Q: What is the target?

A: Cas2, a CRISPR-associated endoribonuclease from Tepidiforma, or possibly one domain of it.

Q: Where is the site?

A: It spans helices, strands and a proline-rich loop near the C-terminus. All structures and binding effects here are computed, not measured.

Q: The target sequence is: MDERWYAIAYDIPDNRRREALATWLEGWGERVQRSVFEFQLRPSEFARMLAGIRARIDPAVDQVRVYHLGARGYRSIEVPAGPPARPRPRWFIV

The starting antibody Fv is: VH: EVKLEESGAELVRPGASVTLSCAASGYTFTSFYVHWVKQPPVGGLEWIGTLYPGIDYTAYNQNFKGRATLTADKSSSTAYMELRSLTSEDSAVYYCTRWPRNSRGYSSPHGKSYWGQGTSVTVSS VL: DIQMTQSPSSLSASLGGKVTITCQSSQDIFGRVGWYQHKPGKGPRLLIHYADRLQPDIPSRFSGSGSGRDYSFSISNLEPEDTATYYCLQRFGKPRTFGAGTKLELK

How are their residues named?

A: Binder residues carry HC or LC, for heavy or light chain, and unlabelled residues are the target's. Numbering is sequential along each chain.

Q: Round one changes HC Tyr57 to Arg in CDR-H2. The tyrosine hydrogen-bonds to Glu26 and lies against Arg31. Is the variant predicted to bind worse than the starting design?

A: Yes, far worse, so it is dropped. No reliable pose emerges to explain why, and the verdict applies only to this sequence background.

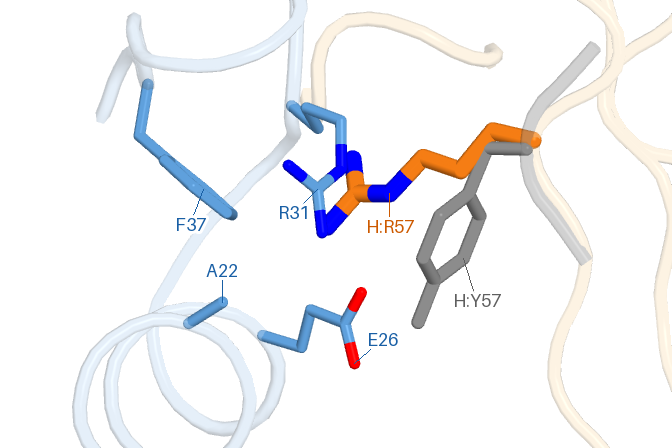
HC Tyr57 to Arg, overlaid on the earlier pose near Glu26 and Arg31, with the old side chain gray, the new one orange and target residues blue. In every panel, a dashed line is a polar contact in that particular model; some don't hold up in repeat predictions, and the text doesn't count them.

Q: Next is HC Ser107 to Asp in CDR-H3, where the serine has no stable contact. What happens to the modelled bound state?

A: It is essentially unaltered, and the starting design stays. The aspartate forms a salt bridge with Arg90, perhaps gaining only what it costs to shed water.

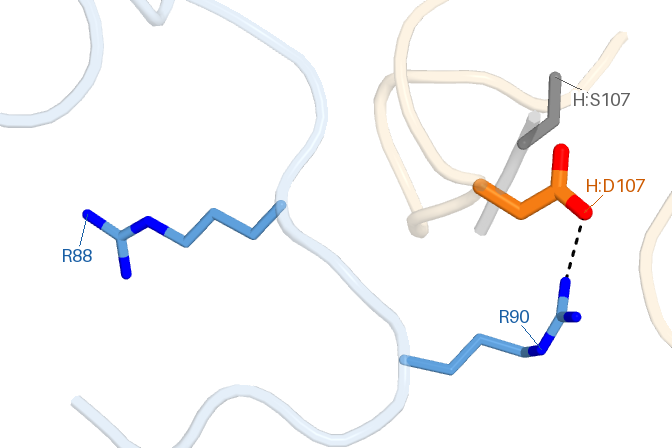
HC Ser107 to Asp, with Arg88 and Arg90.

Q: Round three combines HC Gly105 to Ser with HC Ser107 to Tyr. The glycine grazes Glu3, and the serine has no steady partner. Is the predicted effect enhancing, neutral or detrimental?

A: Enhancing, and this becomes the best design so far. HC Ser105 hydrogen-bonds to Gln40, while HC Tyr107 packs against Arg86 and hydrogen-bonds to it. Both plausibly anchor CDR-H3, though their contributions cannot be separated.

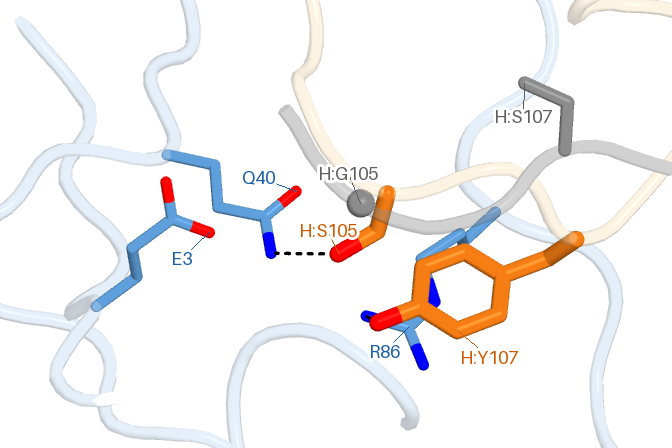
HC Gly105 to Ser and HC Ser107 to Tyr near Glu3, Gln40 and Arg86, with the old binder overlaid on the new pose.

Q: Now take HC Ile55 to Asp and HC Ser105 to Thr. The isoleucine rests on Arg31 and Arg34, and the serine bonds to Gln40. Is predicted binding worse than for the best design so far?

A: Yes, much worse, and both are discarded. The threonine still bonds to Gln40 and the aspartate pairs with Arg31, but HC Tyr33 loses its bond to Glu26. A salt bridge may be a poor substitute for packing along the arginines' stems, although either mutation could be responsible.

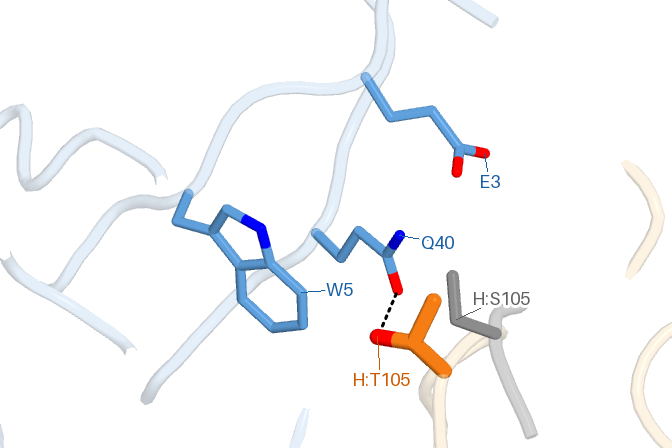
HC Ser105 to Thr, with Glu3, Trp5 and Gln40.

Q: Round five pairs HC Tyr33 to Asp, in CDR-H1, with HC Asn102 to Leu, in CDR-H3. The tyrosine hydrogen-bonds to Glu26 and Arg31, and the asparagine to the backbone of Glu26, Gly27, Gly29 and Glu30. How does the computed bound state respond?

A: It is about as stable, and neither is kept. The aspartate finds no partner, while the leucine retains the backbone bond to Glu30 and packs against it. New packing here and elsewhere may offset the lost bonds.

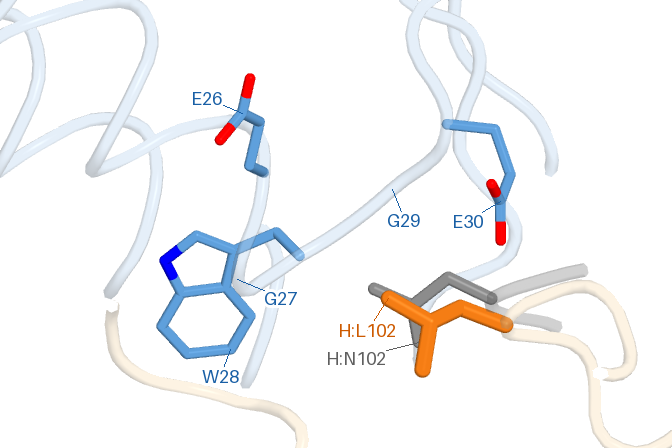
HC Asn102 to Leu, beside Glu26 through Glu30.

Q: What about HC Asn102 to Arg with LC Phe92 to Asn? The asparagine holds that same backbone stretch, and the CDR-L3 phenylalanine covers Trp24, Gly27 and Trp28. How is the predicted effect classed?

A: Strongly detrimental, so the pair is dropped. There is no dependable pose. Lost aromatic packing or crowding by the arginine could be the cause.

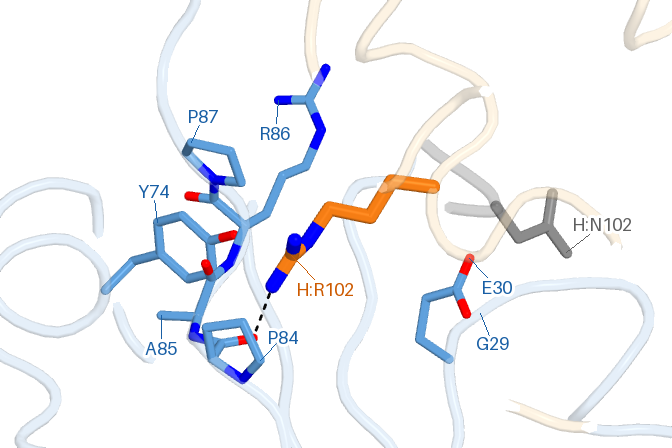
HC Asn102 to Arg, with Gly29, Glu30 and Pro84 through Pro87.

Q: Round seven returns to HC Tyr57 to Arg. The tyrosine now packs against Glu26 and hydrogen-bonds to it. Is this variant predicted to bind worse?

A: No, better, and it becomes the best design so far. The arginine bridges to Glu19 and Glu26 and hydrogen-bonds to Thr23, apparently outweighing its closeness to the like-charged Arg31. Only HC Ser105 and HC Tyr107 distinguish this from round one, so they may steady a pose in which it can reach the acidic helix face.

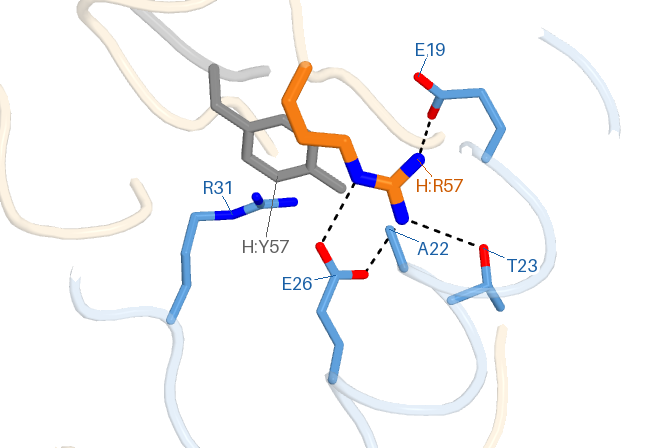
HC Tyr57 to Arg, with Glu19, Thr23, Glu26 and Arg31.

Q: Then come HC Arg104 to Trp and LC Phe92 to Tyr. The arginine pairs with Glu3 close to Arg42, and the phenylalanine sits on Gly27 and Trp28. What is the modelled impact on the bound state?

A: It is heavily destabilised, and both are set aside. Without a trustworthy pose, removing the charge and adding a hydroxyl against a snug surface are both possible explanations.

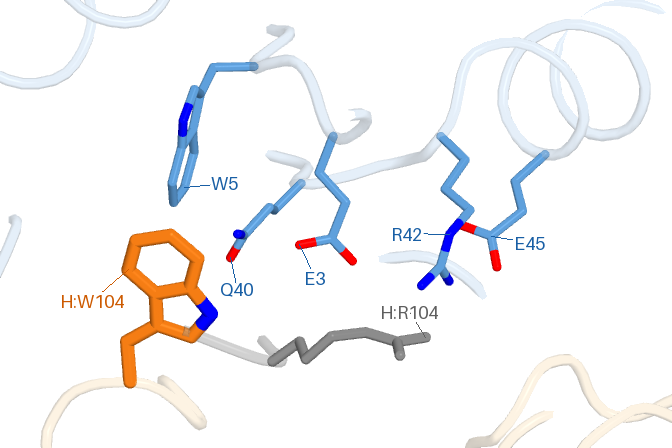
HC Arg104 to Trp, overlaid on the earlier pose near Glu3, Arg42 and Glu45.

Q: Round nine combines HC Asn102 to Arg with HC Tyr106 to Ser. The asparagine bonds to the backbone around Gly27, and the tyrosine only brushes Pro87. Does predicted affinity rise, hold or fall?

A: It falls sharply, and neither is retained. The pose shifts, the serine has no steady contact, and the arginine keeps backbone bonds only to Glu26 and Glu30. Since leucine was tolerated, arginine may be too long or too charged here, though it is never tested alone.

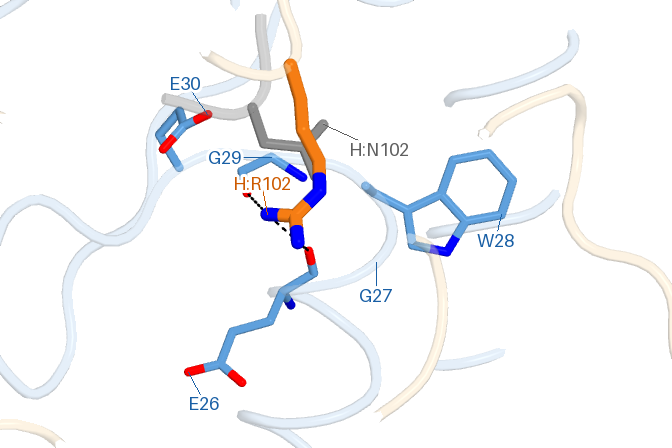
HC Asn102 to Arg, beside Glu26 through Glu30.

Q: Consider LC Phe30 to Leu in CDR-L1, where the ring lies against Trp28, Glu45 and Arg48. Is binding expected to be worse?

A: Yes, far worse, so the phenylalanine stays. Leucine still touches Trp28 and Arg48 but loses Glu45, and a new salt bridge from LC Asp28 to Arg48 does not compensate. A flat aromatic face probably suits the tryptophan and arginine better.

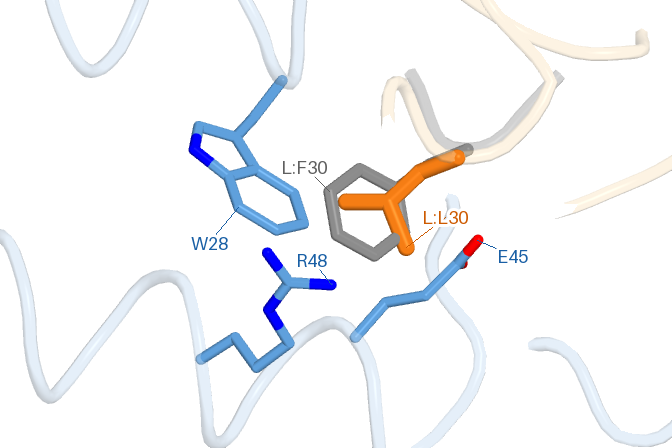
LC Phe30 to Leu, with Trp28, Glu45 and Arg48.

Q: Round eleven makes HC Tyr52 to Phe and HC Ile55 to Leu. Both original residues contact Arg31, and the isoleucine also meets Arg34. How does the predicted bound state fare?

A: It is destabilised, and the pair is dropped. The replacements keep the same partners, so the contacts explain little, although HC Tyr33 stops packing against Arg31. Exact shape may matter here.

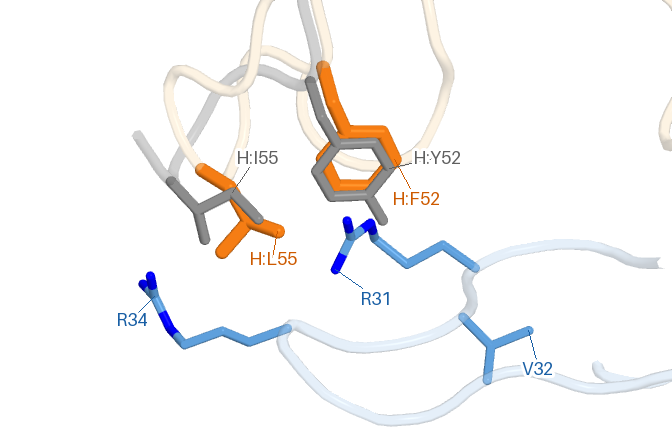
HC Tyr52 to Phe and HC Ile55 to Leu, with Arg31, Val32 and Arg34.

Q: Next are HC Ser108 to Arg and HC Pro109 to Asp in CDR-H3. The serine skims Pro87, and the proline has no lasting contact. How would you classify the computed effect?

A: Neutral, and they are not carried forward. Neither new side chain engages the target steadily, which may be why the charges are tolerated.

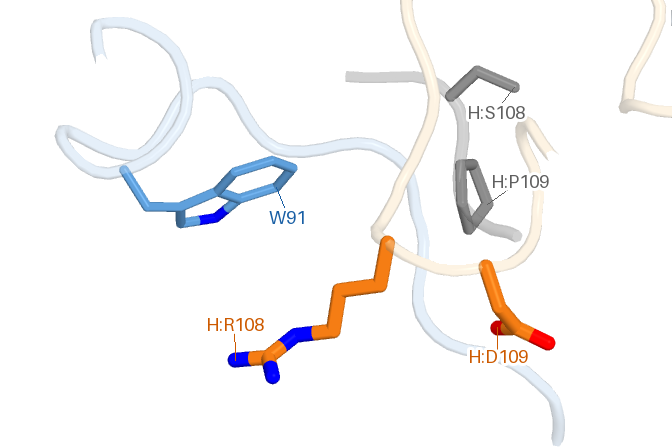
HC Ser108 to Arg and HC Pro109 to Asp near the target's Trp91, with the old binder overlaid on the new pose.

Q: Round thirteen changes LC Arg91 to Lys in CDR-L3. The arginine makes only glancing contact with Glu26 and Gly27. Is predicted binding worse?

A: Yes, by a wide margin, so the arginine stays. Lysine makes the same faint contacts, which leaves the drop unexplained. HC Tyr33 loses its packing on Arg31, hinting that the arginine supports neighbouring loops.

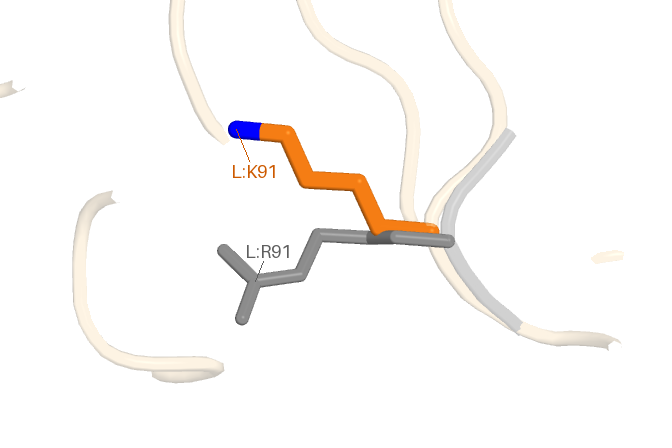
LC Arg91 to Lys, with no target residue close enough to draw.

Q: Now take HC Arg57 to Tyr with LC Arg32 to Pro. The first arginine engages Glu19, Thr23 and Glu26. The second, in CDR-L1, pairs with Glu45, packs on Trp28 and bonds to the backbone of Gly27 and Trp28. What happens to the modelled bound state?

A: It is greatly destabilised, and both arginines stay. The tyrosine bonds to Glu26 and rests on Arg31, while the proline merely grazes Gly27. Round seven suggests the reversion costs something, and losing the LC network probably adds to it.

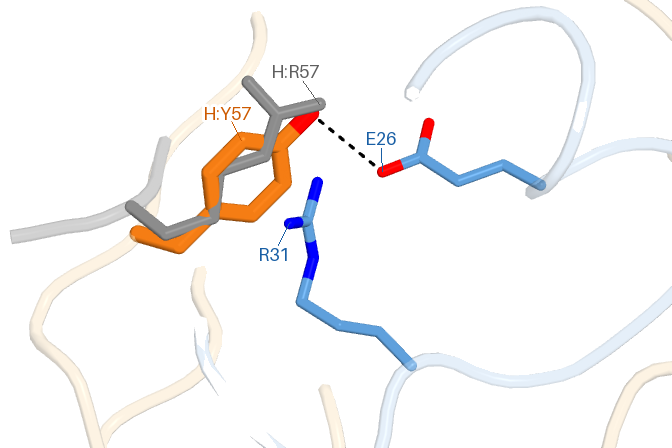
HC Arg57 to Tyr near Glu26 and Arg31, with the old binder overlaid on the new pose.

Q: Round fifteen pairs LC Ile29 to Val with LC Lys94 to Phe. The CDR-L1 isoleucine has no stable contact, and the CDR-L3 lysine lies against Thr23. Is the predicted effect enhancing, neutral or detrimental?

A: Enhancing, and both are kept. The phenylalanine packs on Thr23, while the valine stays off the target. Elsewhere, HC Tyr107 and HC His110 gain contacts with Pro84. A ring may cover the threonine's methyl group better, but neither mutation is tested alone.

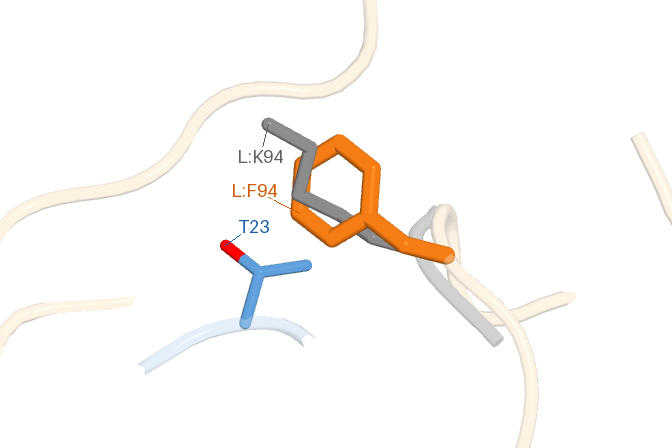
LC Lys94 to Phe, with Thr23.

Q: Which design is best overall?

A: That one, which has a confidently modelled interface and is predicted to bind far better than the start. It carries HC Tyr57 to Arg, HC Gly105 to Ser, HC Ser107 to Tyr, LC Ile29 to Val and LC Lys94 to Phe.

Its sequence is: VH: EVKLEESGAELVRPGASVTLSCAASGYTFTSFYVHWVKQPPVGGLEWIGTLYPGIDRTAYNQNFKGRATLTADKSSSTAYMELRSLTSEDSAVYYCTRWPRNSRSYYSPHGKSYWGQGTSVTVSS VL: DIQMTQSPSSLSASLGGKVTITCQSSQDVFGRVGWYQHKPGKGPRLLIHYADRLQPDIPSRFSGSGSGRDYSFSISNLEPEDTATYYCLQRFGFPRTFGAGTKLELK

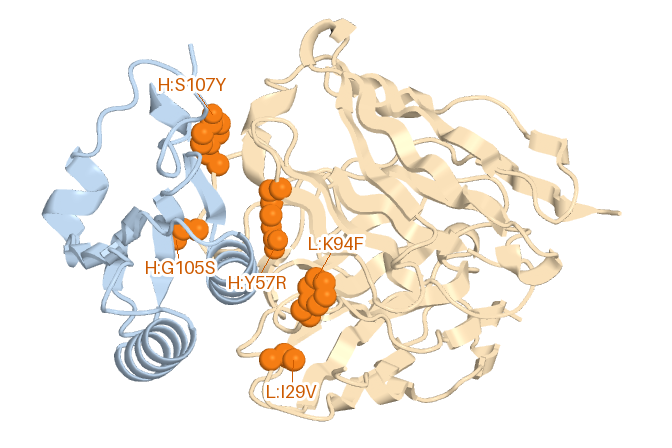
The final complex, with the target pale blue, the binder pale orange and side chains that differ from the start as orange spheres.

Q: What does this target want from a binder?

A: The predictions favor aromatic cover around Trp28 from LC Phe30 and LC Phe92, with LC Arg32 reaching Glu45. They favor HC Arg57 against Glu19 and Glu26, provided CDR-H3 has the small polar HC Ser105 at Gln40 and the aromatic HC Tyr107 on the proline-rich loop. The best design also sets HC Tyr52 and HC Ile55 against Arg31, a medium-sized side chain at HC position 102, and LC Phe94 on Thr23.

They argue against assuming that conservative swaps are safe, notably at LC Phe30 and LC Arg91. Variants with arginine at HC position 102, or with HC Ile55 or LC Phe92 replaced, also fare poorly, though always alongside another mutation. Added charges at HC positions 107 to 109 bring no predicted gain.